# Single-residue edits to a minibinder against a bacterial sigma-70 family RNA polymerase sigma factor

Target sequence: MREEIRRMFSEYQTREKELKILKFRITNFKGIEPDDVIKSMCLSGHEGEKVQTSGPSDRTASAALNYRRVADKLDDDLFDGLLEEYQKKKEEMDFFRFGISCLSGKLPEIITDMVIEGMEWQELSEKYEVSHSMIGKYRKKALEELETIYSIREHSDTAFMLS

Starting binder sequence: GARERVRELVRELLDFLDELGELKLDAERDVFETIRRLRRGEISPATAAAILRALRRVVKPEARKVRRAQRRARRGRRRRRRSR

In silico complex, binder last:
Amino acid sequence: MREEIRRMFSEYQTREKELKILKFRITNFKGIEPDDVIKSMCLSGHEGEKVQTSGPSDRTASAALNYRRVADKLDDDLFDGLLEEYQKKKEEMDFFRFGISCLSGKLPEIITDMVIEGMEWQELSEKYEVSHSMIGKYRKKALEELETIYSIREHSDTAFMLS
Amino acid sequence: GARERVRELVRELLDFLDELGELKLDAERDVFETIRRLRRGEISPATAAAILRALRRVVKPEARKVRRAQRRARRGRRRRRRSR
């Protein structure tokens, strides 16, 4: 899974922003916000759905209720998708940060600055008083150690699923 | 109102759970399930708020422990730099 770890190195900042956007969408999704229209229609939660249908307009009223049920179902499916996506992305970001914390020597500090803070190699070279060649060696060593950490998780997940 | 209070509690809980990282798994599921039940009309906004407040009582102290530990680690690094 070396390519996935390399993608995380390059995409970390973008994925953090995506996670923040997902959290915003969850918090501000329709069913949670103060609701002027839906709250009116469903104030006691069910009275609009108890409407006694009768006469020639029953099919029109029934069609409107069916459309609303389909739209509500689609909204629920979209919201559940947001929660699932948020959870998956957050778990991947949390595991990556955990993996960085498990790196040997000074690598946790260096990789945090490089990947999480997005520090340029010139800045890293100045801060740690090492050459660009050494920054490259640190990055390579971190990728190797993370590959081992990810491999251990993968085997543990597989064994758990099969047990 | 109660719906506004639920929104505030969800924001607080998600922020605290973000600080906990790997330690939050069961509480996060409970938050999501509470939101789903509210959206489906299975519980009232007042009931959802009560559930989320109970979760906050557990999650908030744990998140504060993590934050305090992070502050101690940062102060330790500052002392090592100064004693150089």
């Amino acid at each position: 899974m070396r390519e996935e770890i390399r993608r995380m190195f390059s995409e970390y900042q973008t994925r953090e922003k995506e996670l923040k956007i997902l959290k915003f969408r969850i918090t501000n999704f329709k069913g949670i916000e103060p609701d002027d229209v839906i709250k009116s229609m469903c104030l006691s939660g069910h009275e609009g759905e108890k409407v006694q249908t009768s006469g020639p307009s029953d099919r029109t009223a029934s069609a409107a209720l069916n459309y609303r049920r389909v739209a509500d179902k689609l909204d629920d499916d979209l919201f559940d998708g947001l929660l699932e996506e948020y959870q998956k992305k957050k778990e991947e970001m949390d595991f990556f940060r955990f993996g960085i914390s498990c790196l040997s020597g000074k690598l946790p500090e260096i990789i945090t600055d490089m990947v999480i803070e997005g520090m340029e190699w010139q800045e890293l070279s100045e801060k740690y008083e090492v050459s660009h060649s050494m920054i490259g060696k640190y990055r390579k060593k971190a990728l190797e150690e993370l590959e081992t950490i990810y491999s251990i998780r993968e085997h543990s997940d597989t064994a758990f699923m099969l047990s | 109102g109660a719906r506004e209070r639920v929104r505030e509690l969800v924001r607080e809980l998600l922020d605290f759970l973000d600080e906990l990282g790997e330690l939050k798994l069961d509480a996060e599921r409970d938050v999501f399930e509470t939101i789903r039940r509210l959206r489906r009309g299975e519980i009232s906004p007042a009931t959802a708020a009560a559930i989320l407040r109970a979760l906050r009582r557990v999650v908030k102290p744990e998140a504060r422990k993590v934050r305090r530990a992070q502050r101690r680690a940062r102060r330790g690094r500052r002392r090592r730099r100064r004693s150089r």

All structures and binding effects described here were computed rather than measured, and may be mistaken.

## F32Y

The predicted outcome of F32Y was no real change in binding, and the starting design remained the incumbent. In binder helix 2, F32 lay against target L83 and Y86. Tyrosine, which adds a hydroxyl to the same ring, kept these contacts and reached target Q87. The binder shifted, gaining contacts through L14 and R3 but losing polar bonds from E22, R36 and R39, changes that may have cancelled out.

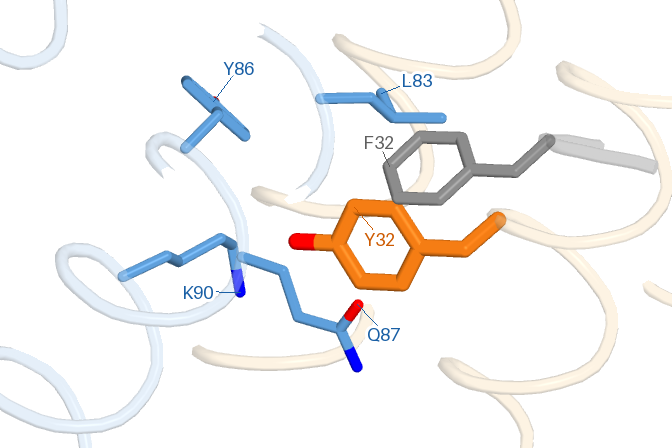
F32Y beside target L83, Y86, Q87 and K90, with the old side chain in gray, the new one in orange and target residues in blue. Only one of the repeated predictions is pictured each time, with dashes for its possible hydrogen bonds; a bond that most other predictions lack is treated as absent in the text.

## E22Y

In terms of predicted binding, E22Y was a large improvement, and the variant became the incumbent. The binder's loop residue E22 had hydrogen-bonded to the backbone of target F95 but also rested against target D94, placing two acids together. Y22 gave up that bond and spread across target D94, R97, F98 and S101. Removing the like charge and laying a ring against F98 probably both helped.

The pose also moved. Binder L14 gained target I26 and Y86, while several contacts were lost, including the salt bridge from binder R36 to target D80.

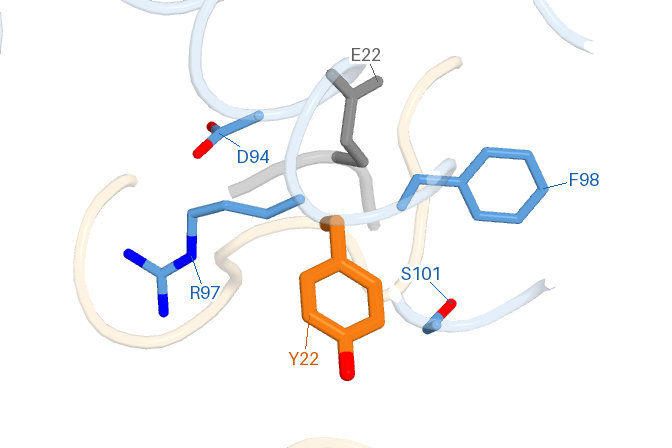
E22Y with target D94, R97, F98 and S101, the old binder overlaid on the new pose.

## F32Y on the Y22 background

F32Y left the binder's modelled hold on the target much looser than the incumbent's, and was discarded. F32 now touched target L83, Y86, Q87 and K90, whereas Y32 retained only L83 and Q87. The binder shifted, D18 lost its salt bridge to target K90, and Y22 left target R97 and S101. The hydroxyl tolerated in the starting design apparently fitted poorly in the pose adopted with Y22.

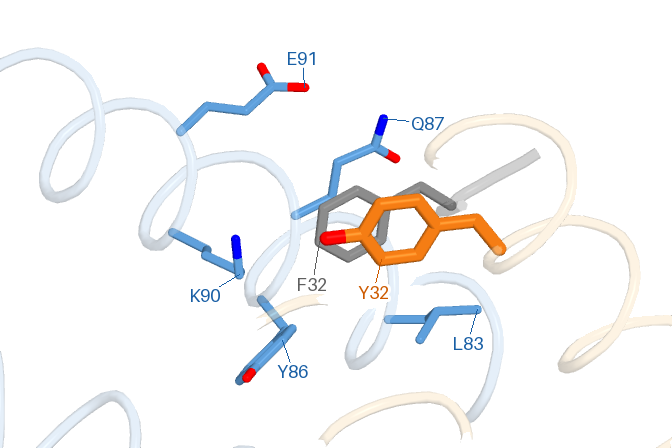
F32Y among target L83, Y86, Q87, K90 and E91.

## K24P

Versus the incumbent, the K24P variant was predicted to be the weaker binder and was not kept. Neither residue at this binder loop position made a lasting contact with the target, so the contacts did not explain the loss. Proline restricts the backbone and may have disfavored the loop shape that presents Y22.

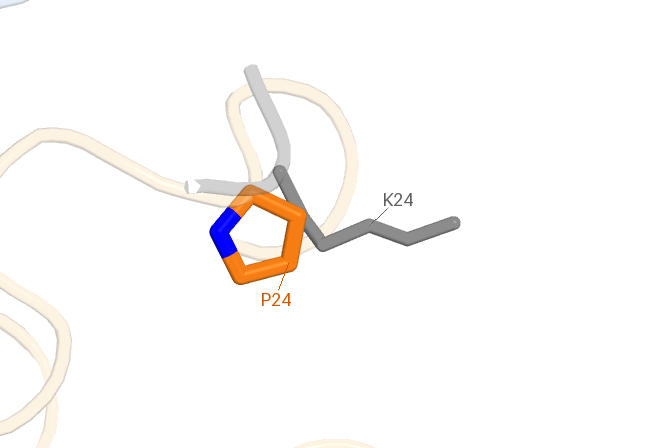
K24P, with no target residue near enough to be drawn.

## R36E

R36E produced a large loss of predicted binding and was rejected. From binder helix 2, R36 had leaned on target L83 and hydrogen-bonded to target Q87. The glutamate variant could not be placed reliably on the target. A shorter, negative side chain was probably ill suited to a surface that carries the acids D80 and E84.

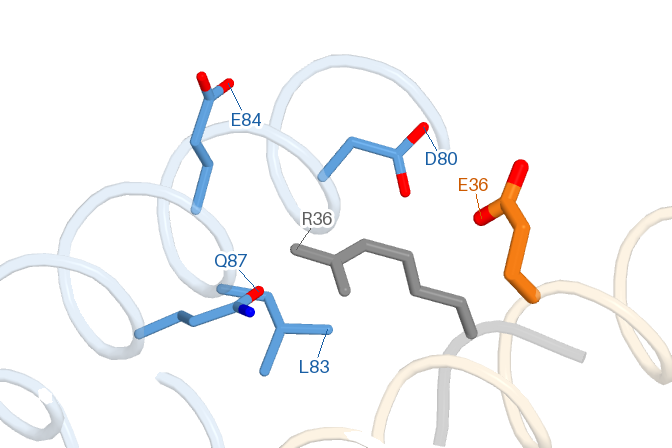
R36E with target D80, L83, E84 and Q87, the variant overlaid on the earlier design's pose.

## Q70D

For computed binding, Q70D was neither a gain nor a loss, and the incumbent stood. Q70, in binder helix 4, only grazed target R97. Aspartate could in principle pair with that arginine, but it formed no persistent contact, suggesting that the glancing interaction had contributed little.

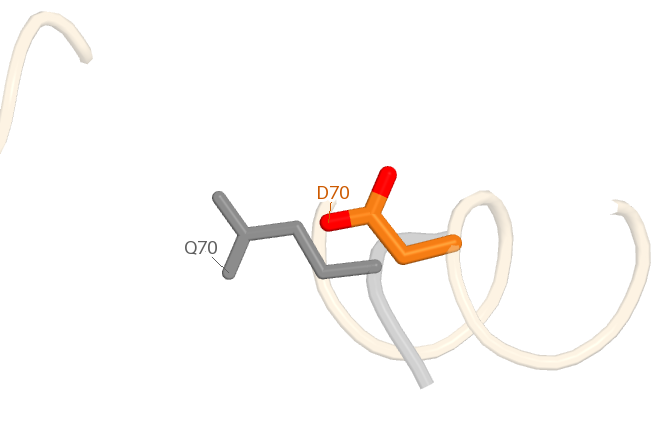
Q70D with the old binder overlaid on the new pose and no target residue close enough to show.

## R29Y

R29Y was predicted to loosen the binder's grip greatly and was dropped. R29, in binder helix 2, had only brushed target E91 and F160, yet the tyrosine variant had no dependable bound pose. Such light contacts hardly accounted for the loss. Positive charge near E91 may have mattered, or the rigid ring may not have fitted.

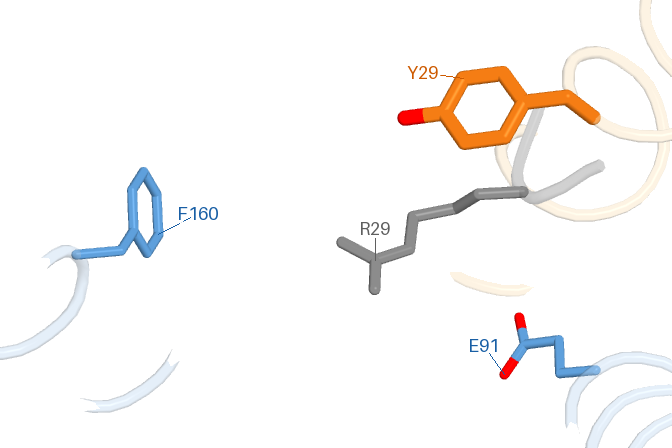
R29Y near target E91 and F160.

## R81L

The R81L variant was expected to bind about as well as the incumbent and did not replace it. Neither arginine nor leucine at this position in binder helix 4 engaged the target steadily, so the new hydrophobic side chain had no evident partner. The salt bridge from binder D18 to target K90 disappeared without apparent cost.

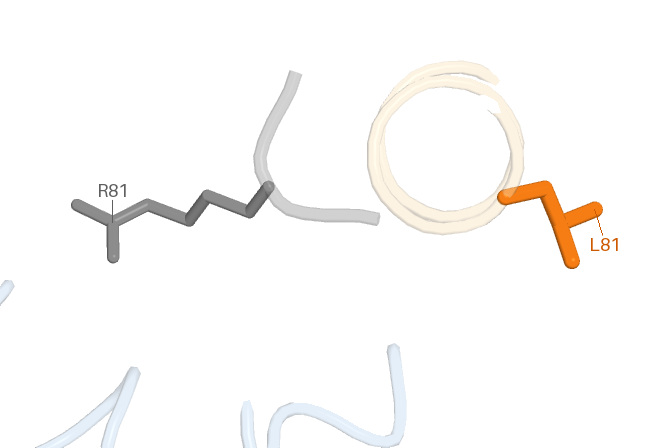
R81L with the old binder laid over the new pose and no target residue within drawing range.

## Q70I

The outcome of Q70I was a large loss of modelled binding, and the edit was set aside. The glutamine's marginal contact with target R97 gave way to a complex whose arrangement was uncertain. Since aspartate had been tolerated here, losing that contact was an unlikely cause. The branched, nonpolar side chain may have disturbed the binder itself, but the contacts offered no explanation.

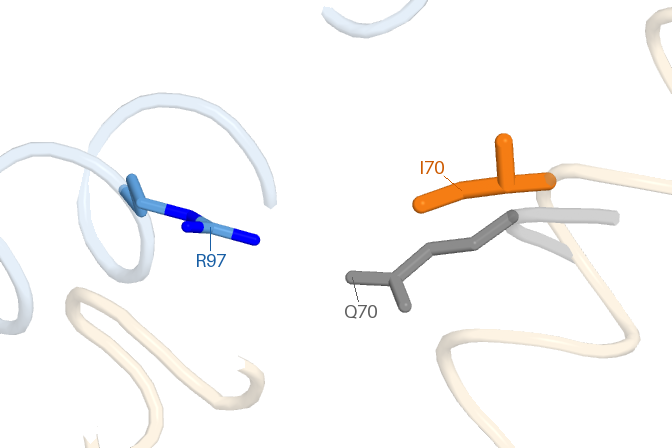
Q70I near target R97, the variant overlaid on the earlier design's pose.

## D15A

In predicted binding, D15A was a step backward and was not carried forward. D15, in binder helix 1, formed a salt bridge with target K23, which the small, uncharged alanine could not replace. Binder L14 also lost contact with K23, and binder E28 took over from D18 as the salt-bridge partner of target K90. The acid probably helped hold K23 against the helix.

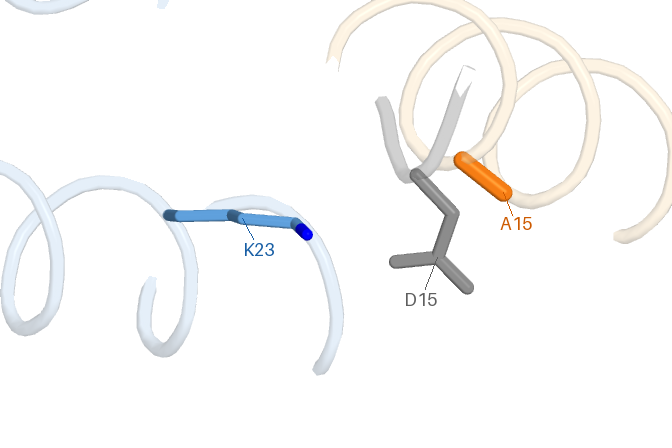
D15A beside target K23.

## D15Q

D15Q likewise left the computed hold looser, so D15 was retained. Glutamine is polar but neutral, and it only skimmed target K23. Binder D18 gained a contact with that lysine, but L14 again lost it, and target K90 again switched from D18 to E28. Together, the two substitutions suggested that position 15 needed a negative charge and that polarity alone was insufficient.

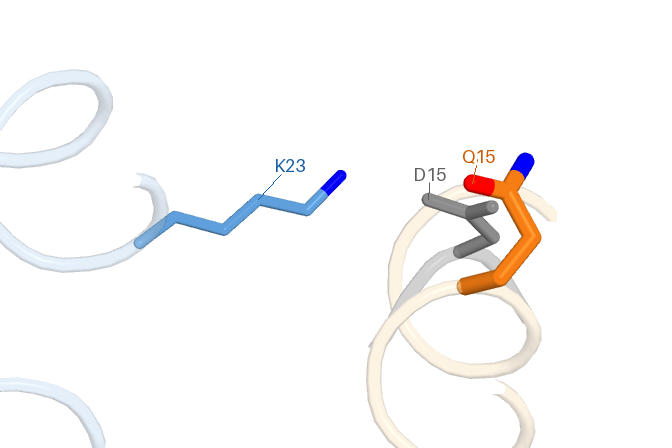
D15Q beside target K23.

## G21D

Versus the incumbent, the G21D variant was predicted to be the stronger binder, and it took over with both D21 and Y22. Glycine and aspartate at this binder loop position each made only faint contact with target D94, itself an acid, so direct attraction did not explain the gain.

The differences lay elsewhere. The backbone of binder L20 gained a hydrogen bond to target K90, binder L17 settled against the same lysine, and binder L14 reached target T27. Meanwhile binder D18 lost its salt bridge to K90, and Y22 left target R97 and S101. Replacing a flexible glycine may have steadied the loop in a shape that offered its backbone to K90.

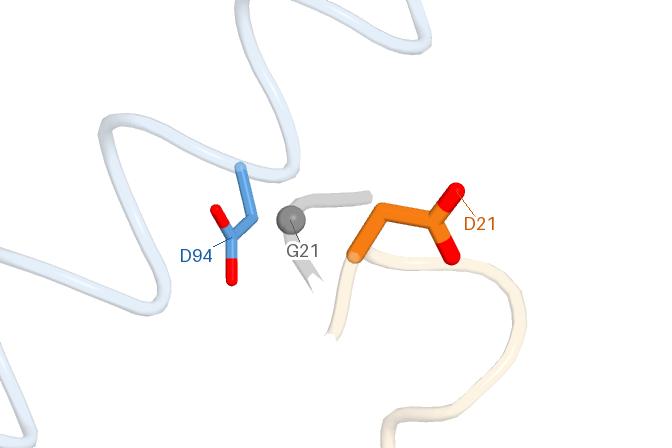
G21D next to target D94.

## F32W

F32W caused a large loss of predicted binding and was not adopted. Tryptophan touched the same target residues as phenylalanine, L83, Y86 and Q87, but the binder moved. The backbone hydrogen bonds from binder L17 and L20 to target K90 were lost, as was the contact of binder L14 with target T27. New salt bridges from binder R3 to target D72 and D76 did not compensate. The larger ring probably pushed the binder out of its favored position.

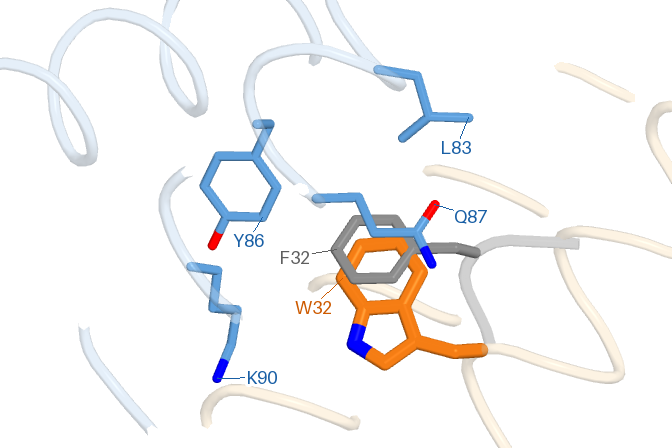
F32W among target L83, Y86, Q87 and K90.

## R11Q

In terms of modelled binding, R11Q was a large step backward, and the incumbent was unchanged. Both side chains at this position in binder helix 1 rested on target T27, so the contacts did not reveal the cause. Arginine's length or charge may have contributed in a way that glutamine could not.

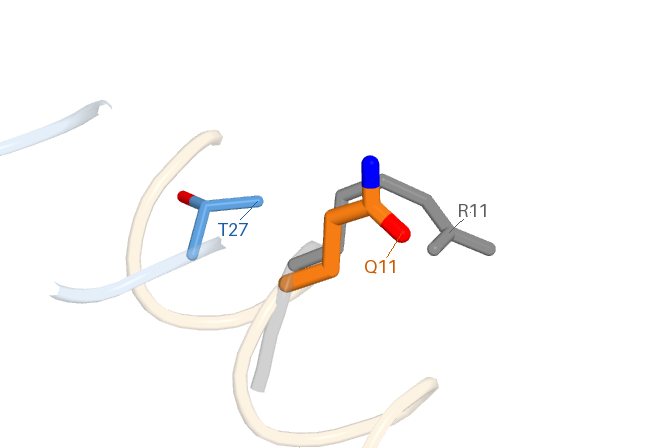
R11Q beside target T27.

## F32Y on the D21 and Y22 background

F32Y left the predicted hold far looser, and phenylalanine stayed. Y32 preserved the contacts with target L83, Y86 and Q87. However, binder L14 lost target T27, the L20 backbone lost its hydrogen bond to target K90, and binder R29 lost a salt bridge to target E91. As with tryptophan, enlarging the ring appeared to cost contacts elsewhere in designs carrying Y22.

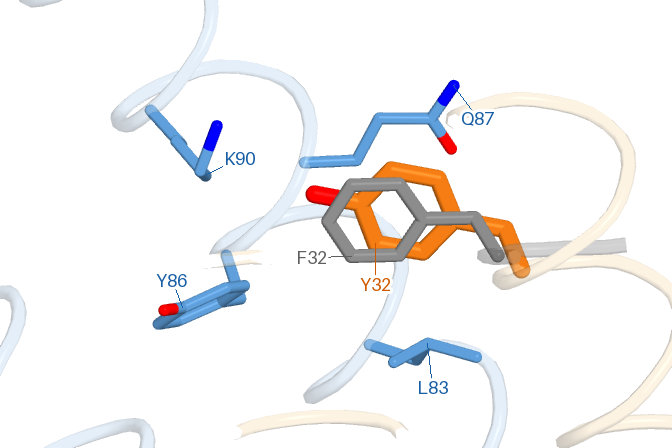
F32Y with target L83, Y86, Q87 and K90.

## Y22L

The Y22L variant was predicted to be a much weaker binder than the incumbent and was rejected. Binder Y22 had covered target D94, F95 and F98, and with leucine no convincing bound arrangement emerged. Leucine is also uncharged, so removing the original acid was probably not the whole benefit of tyrosine. Its reach, flat ring or hydroxyl appeared to matter as well.

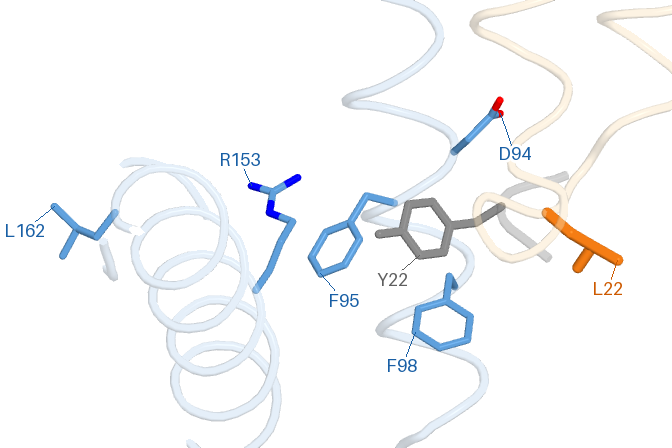
Y22L with target D94, F95, F98, R153 and L162.

## Final design

The best design overall carried G21D and E22Y. It had a confidently modelled interface and was predicted to bind far better than the starting design.

Final binder sequence: GARERVRELVRELLDFLDELDYLKLDAERDVFETIRRLRRGEISPATAAAILRALRRVVKPEARKVRRAQRRARRGRRRRRRSR

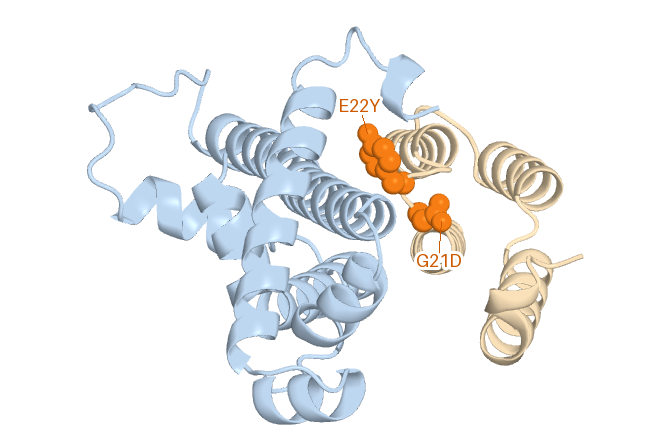
The final complex, with the target in pale blue, the binder in pale orange and the side chains that differ from the start as orange spheres.

## What the predictions favor at this target

The predictions favor two aromatic anchors on the binder: tyrosine at 22 against target D94, F95 and F98, and phenylalanine at 32 against target L83, Y86 and Q87. Binder L14 and I35 add nonpolar packing, on target I26 and Y86 and on target F79 and L83 respectively, although neither was varied. In the loop, aspartate is preferred to glycine at 21, possibly because it helps the nearby backbone bond to target K90.

Around this core, the favored binder has an acid at 15 for target K23, and arginines at 11 against target T27, at 29 by target E91 and at 36 by target Q87. Binder R39 and R40, also untested, pair with target D76 and D80.

The predictions argue against glutamate or leucine at binder position 22, larger rings at 32 once Y22 is present, neutral residues at 15, glutamine at 11, tyrosine at 29 and an acid at 36. Positions with little target contact also call for care: aspartate at 70 and leucine at 81 were tolerated, but isoleucine at 70 and proline at 24 weakened predicted binding.